# Mutational analysis of a minibinder against SixA

The target is the phosphohistidine phosphatase SixA from Verrucomicrobiota.

Target sequence: MHLYLIRHAHALDGDDDVVRPLSPKGRKQIRAVGKWLRDTGAFEAVEIWHSPLRRAEETAKFLARRLKSKARLTDVGGLRPDDAADSIYKKLHQLRHPVALVGHEPHLSALASLLVAGESVPARFVFKKCSVLRLDRIDGVWAVRWQISPELV

Starting binder sequence: GLTVEEAAERIQALADEFKAGIGEMSAEELMDKVEEAADFAKEAGMSDYNFVMAMNPQENALVELLADDPDNESADKVQEKLEEIFEKQQ

The two are predicted to dock like this:
């Protein structure tokens, strides 16, 4: 099973955190990451889960468009910055198909640490905005395949 | 020059035409509308926030079209034009 953990791209400041939109810089980040993923064929998710925050939703939408992905986009509870990693961790055990998650720190680093090391703290992964971490589950073990960020590609 | 409010009104009118014409207008007609919208925003000196919010309706309409028809070549061209416009925004 392939899993992609994606931190939302750069967003503008705003009075209402829920509706902060992606910035022009965030759109550039998605273009760079999306081009790399498409050129390499590395993105195989058939479903993209995203947090309800606008910046996560927009990252999922614009990235899927850039990739020409047919993945189904779903607003999934448990992906907010301060949500416990355990909620998504439990949902992932039931999955049998590749999925991408678009979310936030500190949630993503806690979730990645829980999957790979069995505990959510200490955080063992650094997620820059618009970075993508690929994990593979092989015989019940989560292994790191790669991590990219906009400045590397 | 154009005030931010005047530019926003003109951009909204272009967005309404864009949404009404998506799927029927040529790629060139749609690209002209997004480019004209960006020109109004630049003339008014819109902040990044006002620019992003003003352009958002056209972006969303295009995302929805391509979700339904991902191999649409005209929509691909419009998407590339939008990306160029956003790259030029300060």
């Amino acid at each position: 099973m392939h899993l992609y953990l994606i931190r939302h791209a750069h967003a503008l400041d705003g009075d209402d955190d829920v509706v902060r939109p992606l910035s022009p810089k965030g759109r550039k980040q998605i273009r760079a990451v999306g081009k790399w993923l498409r050129d390499t064929g590395a993105f195989e998710a058939v479903e993209i889960w995203h947090s309800p925050l606008r910046r996560a939703e927009e990252t999922a939408k614009f990235l899927a468009r850039r990739l020409k992905s047919k993945a189904r986009l779903t607003d999934v509870g448990g992906l907010r910055p301060d949500d416990a990693a355990d909620s998504i961790y439990k949902k992932l055990h039931q999955l049998r198909h590749p999925v991408a998650l678009v979310g936030h720190e500190p949630h993503l680093s806690a979730l990645a640490s829980l999957l790979v090391a069995g505990e959510s703290v200490p955080a063992r992964f650094v997620f820059k905005k618009c970075s993508v971490l690929r994990l593979d589950r092989i015989d019940g073990v989560w292994a790191v395949r790669w991590q990219i960020s906009p400045e590397l590609v | 020059g154009l005030t931010v409010e005047e530019a926003a009104e003109r951009i909204q009118a272009l967005a309404d035409e864009f949404k009404a014409g998506i799927g029927e207008m040529s790629a060139e007609e749609l690209m002209d509308k997004v480019e004209e919208a960006a020109d109004f925003a630049k003339e008014a000196g819109m902040s990044d926030y006002n620019f992003v919010m003003a352009m958002n309706p056209q972006e969303n309409a295009l995302v929805e079209l391509l979700a339904d028809d991902p191999d649409n070549e005209s929509a691909d061209k419009v998407q590339e034009k939008l990306e160029e416009i956003f790259e030029k925004q300060q």

All structures and mutational effects described here come from computation, not from experiment.

## Y49F/D76K

In the starting binder, Y49 on helix 3 rests against target L12 and P21, and D76 on helix 4 forms a salt bridge with target K68. With both mutated, predicted affinity falls, and the starting design remains the parent sequence. The variant cannot be placed reliably on the target. A lysine facing target K68 may be repelled, but this cannot be separated from the loss of the tyrosine hydroxyl.

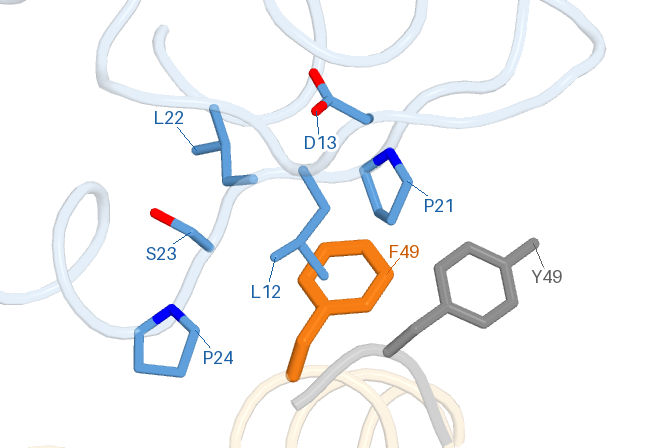
Y49F, with the old side chain in gray, the new one in orange, and target residues including L12 and P21 in blue. Throughout, dashed lines are the polar contacts of just the one model drawn; the discussion ignores those that don't recur across predictions.

## P70L

Binder P70, in the loop between helices 3 and 4, touches target K70. The leucine variant underperforms in silico and has no well-defined binding mode. Proline restricts the backbone, so its removal may loosen the loop.

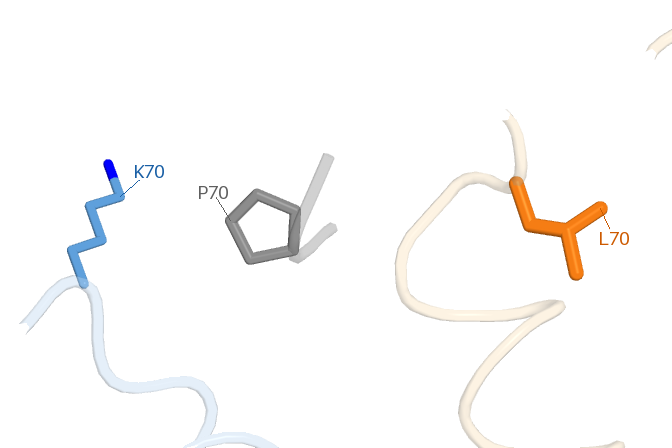
P70L beside target K70.

## P70A

Alanine offers a smaller replacement for the same proline next to target K70. Predicted binding is again reduced, and the placement is uncertain. Since a large and a small side chain both fall short, the proline ring probably matters more than size.

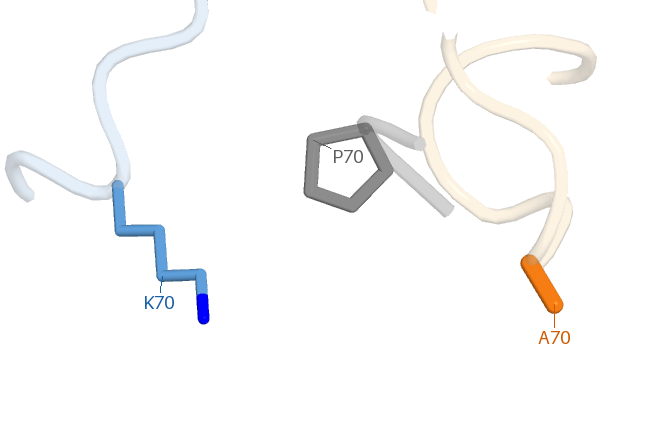
P70A beside target K70.

## L66E

L66 on binder helix 3 lies against target R65. Glutamate leaves predicted binding essentially unchanged and is not adopted. It keeps the contact and adds a salt bridge to that arginine, but binder V63 loses target F62 and binder F86 loses target P24. These losses may offset the new charge pair.

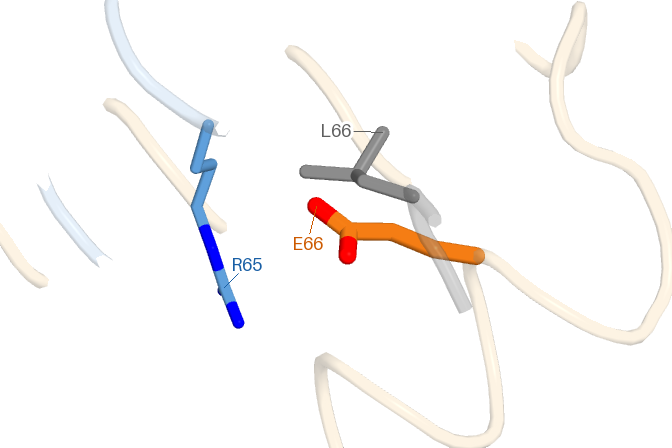
L66E with target R65.

## F86W

On binder helix 4, F86 contacts target P24 and R27. Predicted affinity holds about level with tryptophan, and the parent sequence is retained. The larger ring reaches the same residues, suggesting that extra aromatic surface is tolerated but adds little.

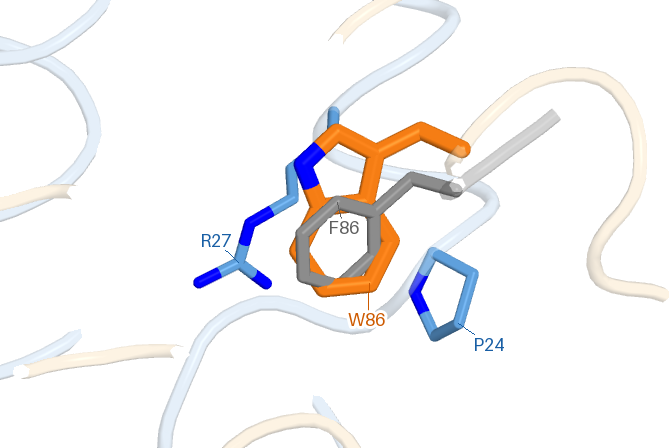
F86W with target P24 and R27.

## E59D/Q79E

Binder E59 on helix 3 forms a salt bridge with target R27 and touches target F62, while Q79 on helix 4 meets target R65. The double mutation reduces predicted binding and yields no dependable model of the complex. Aspartate may hold its charge at a less suitable distance, although either mutation could be responsible.

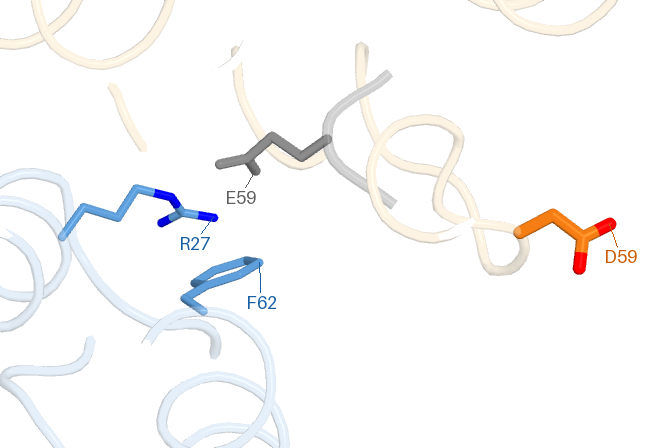
E59D with target R27 and F62.

## D76Y/E87A

This variant replaces two acids on binder helix 4: D76, paired with target K68, and E87, paired with target R31. Predicted affinity falls. The new contacts are uncertain, but removing negative charge opposite a basic surface is a plausible cause, with neither mutation isolated.

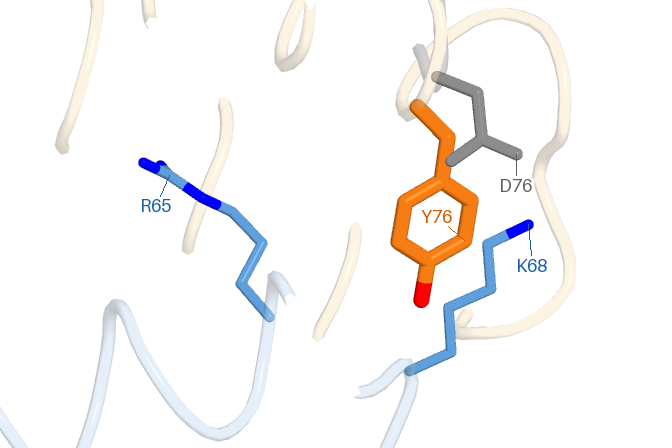
D76Y near target R65 and K68.

## A67V

A67 on binder helix 3 has no consistent contact with the target. The valine variant outperforms in silico and becomes the parent sequence. V67 reaches target K61 and L73, and its branched nonpolar side chain probably fills space that alanine leaves open.

Nearby, binder N60 gains a hydrogen bond to target E58, and binder V63 and E64 meet target K61. In exchange, binder D48 and Y49 lose their packing against target P24 and P21, respectively, and binder E83 loses its salt bridge to target R31.

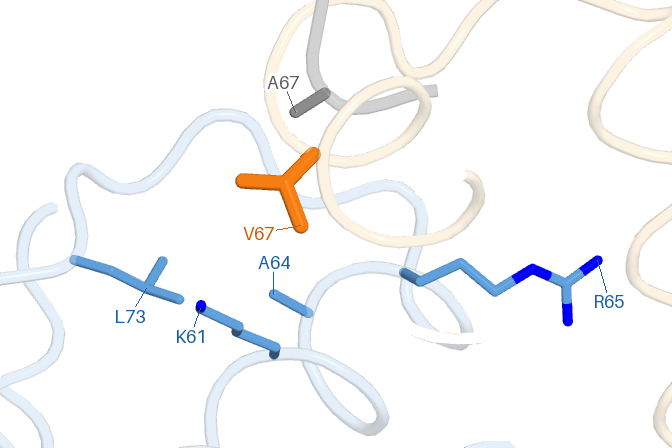
A67V among target K61, A64, R65 and L73.

## V63E

One helical turn from binder V67, V63 sits against target K61 and F62. Predicted affinity falls sharply with glutamate, and no reliable binding mode emerges. The cost of burying a charge against the aromatic ring likely exceeds any attraction to the lysine.

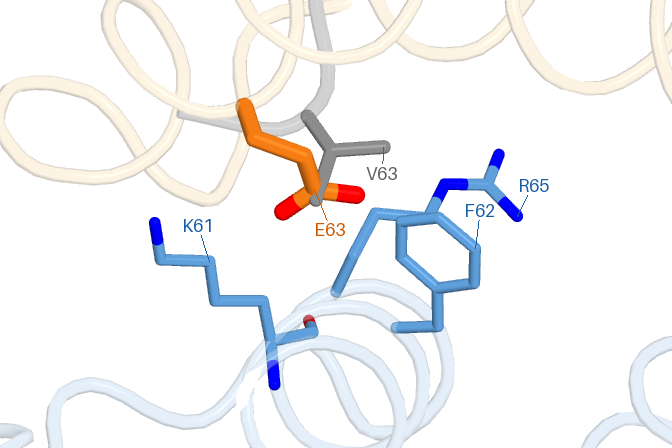
V63E with target K61, F62 and R65.

## D48Y

In the parent sequence, D48 on helix 3 only grazes target L12 and P24. Tyrosine greatly reduces predicted binding and leaves the complex poorly defined. The marginal contacts of the aspartate do not explain so large an effect.

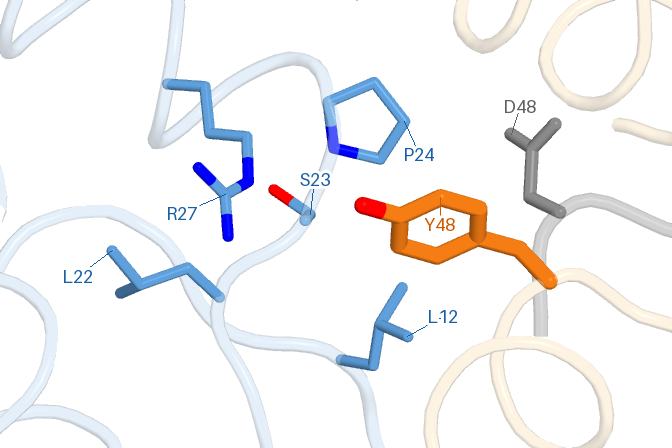
D48Y near target L12, P24 and R27.

## E83D

E83 on binder helix 4 forms salt bridges with target R65 and R66. Shortening it leaves predicted binding about the same, so the parent sequence stands. D83 pairs with target R31 and R66. Binder D48, Y49 and M53 gain contacts with target L12, P21 and R54, respectively, while helix 3 loses its hydrogen bond to target E58 and some packing on target K61. The gains and losses appear to balance.

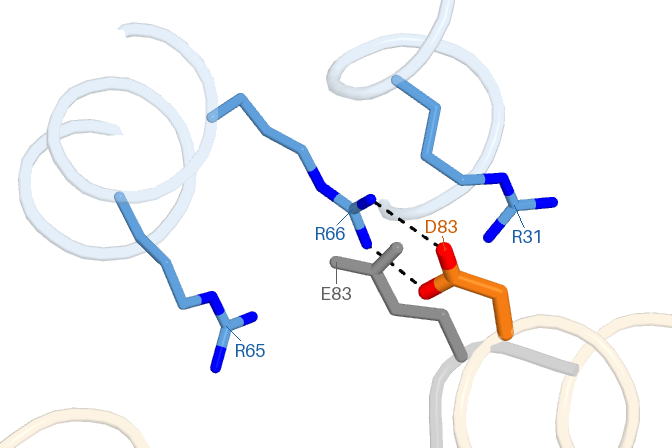
E83D with target R31, R65 and R66.

## N60D

Binder N60 on helix 3 is hydrogen-bonded to target E58. The aspartate variant underperforms in silico. It puts a negative charge close to that glutamate, and binder Q90 loses contact with target P24. Exchanging a hydrogen-bond donor for a repelling carboxylate is the likely cause.

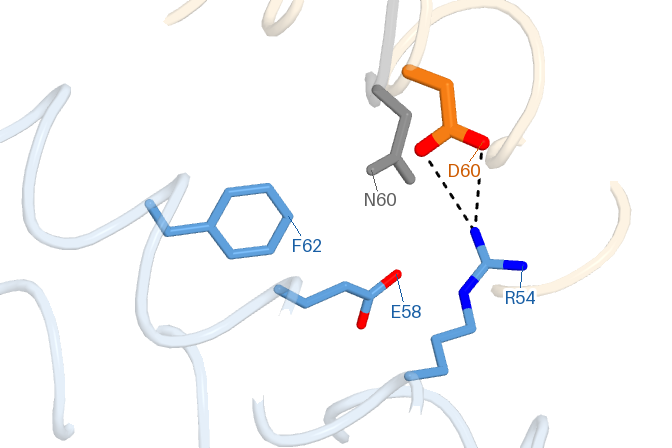
N60D with target R54, E58 and F62.

## I11L/Q79Y

I11 on binder helix 1 makes no persistent target contact, whereas binder Q79 leans on target R65. Together the mutations cause a steep fall in predicted affinity, with no trustworthy placement. Tyrosine could crowd the arginine, or leucine could disturb the binder's own packing.

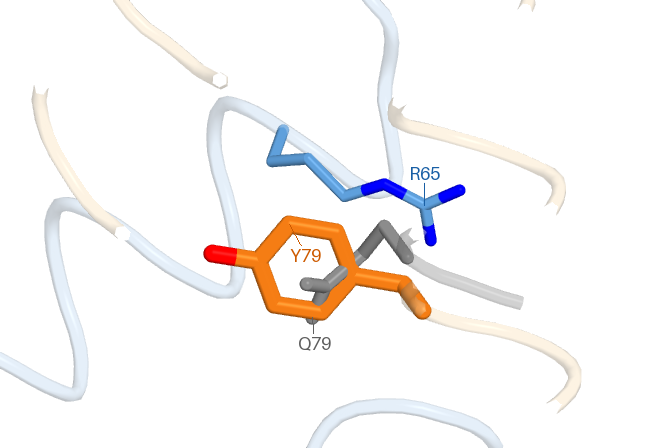
Q79Y beside target R65.

## E59V

Valine replaces binder E59, which pairs with target R27 and contacts target F62. Predicted binding is strongly reduced. The new contacts cannot be assigned, but a branched nonpolar side chain would plausibly leave the arginine without a polar partner here.

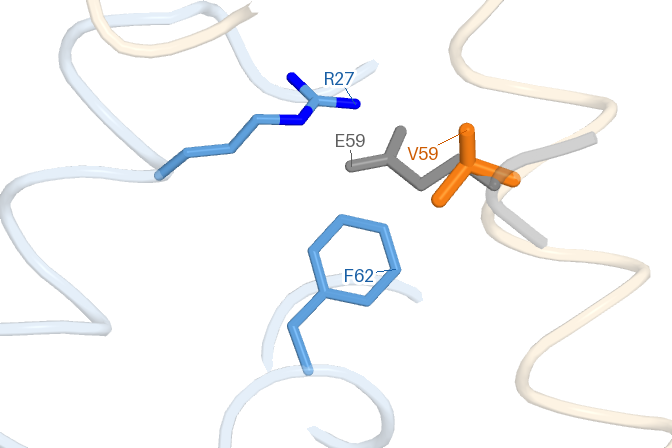
E59V with target R27 and F62.

## L66F

This mutation introduces an aromatic ring where binder L66 meets target R65. The variant underperforms by a wide margin in silico, and its binding mode is unresolved. Glutamate is tolerated here in the starting design, which points to the ring's bulk or rigidity as the problem.

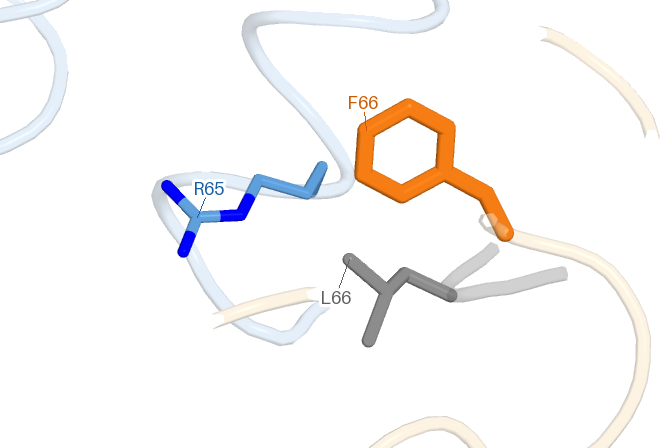
L66F beside target R65.

## E59S/E83D

Two binder acids change together: E59, which contacts target R27 and F62, and E83, which pairs with target R65 and R66. Predicted affinity rises markedly, and this variant becomes the parent sequence.

S59 forms a hydrogen bond with target R27, and D83 forms salt bridges with target R27, R65 and R66. Binder N56 switches its hydrogen bond from target R54 to R27. Binder D48 regains target P24 and binder V63 reaches target R65, while binder M53 loses target P21.

Because E83D alone has little effect, the gain appears to need serine, possibly in cooperation with D83. A small, neutral hydroxyl side chain may let target R27 reach D83 while still offering a hydrogen bond. Valine cannot supply that bond, and an acid at position 59 might compete for the arginine.

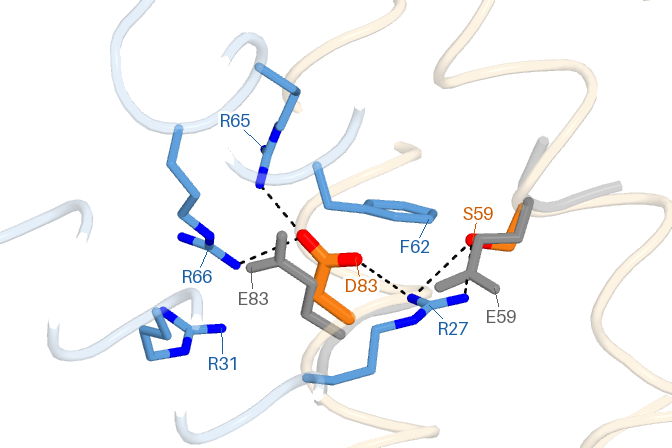
E59S and E83D with target R27, R31, F62, R65 and R66.

## D48E/F86R

Binder D48 now rests on target P24, and binder F86 on target R27. Predicted binding is much reduced in the double variant, which has no reliable placement and is not carried forward. R86 may be repelled by target R27, although the longer acid at position 48 could also contribute.

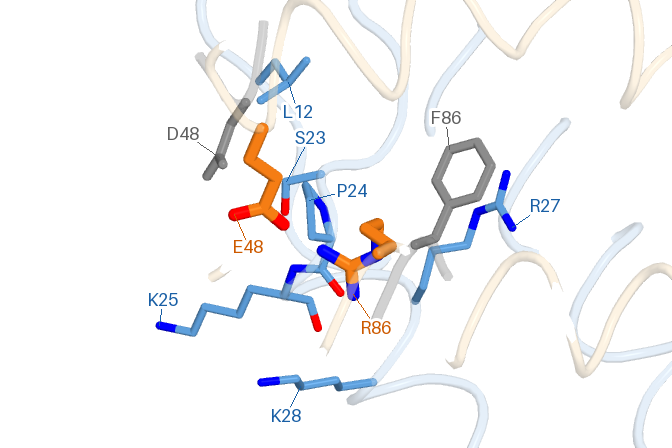
D48E and F86R near target L12, P24, R27 and K28.

## The E59S/A67V/E83D design

The best design carries E59S/A67V/E83D. It far outperforms the starting binder in silico, and its interface is modelled with confidence.

Final binder sequence: GLTVEEAAERIQALADEFKAGIGEMSAEELMDKVEEAADFAKEAGMSDYNFVMAMNPQSNALVELLVDDPDNESADKVQEKLDEIFEKQQ

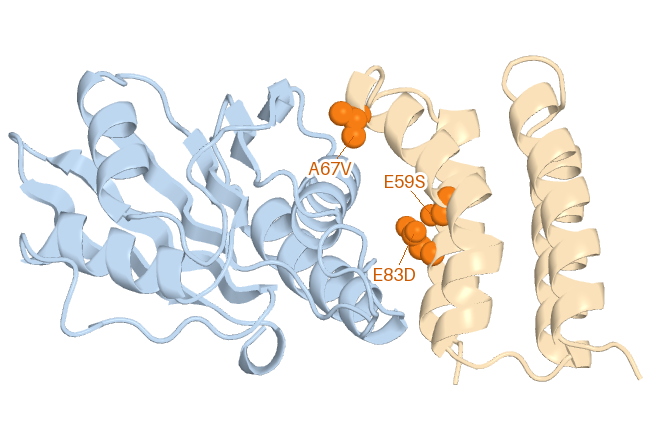
The whole final complex, with the target in pale blue, the binder in pale orange and the mutated side chains as orange spheres.

The predictions favor compact nonpolar side chains along binder helix 3: V63 against target K61, F62 and R65, and V67 against target K61 and L73. Binder V52 covers target L12, P21 and P24, although no variant tests it. Between these patches, neutral polar residues fit well, with binder N56, S59 and N60 providing hydrogen bonds to target R27 or E58.

On helix 4, the models favor acids. Binder D76, E80, D83 and E87 engage the basic cluster of target R27, R31, R65 and R66. An aromatic residue suits binder position 86, and proline is preferred at 70.

The predictions argue against acids at binder positions 60 and 63, valine at 59, and aromatic rings at 48 and 66. Positive charge at 76 or 86 also looks unfavorable, though that evidence comes only from double mutations.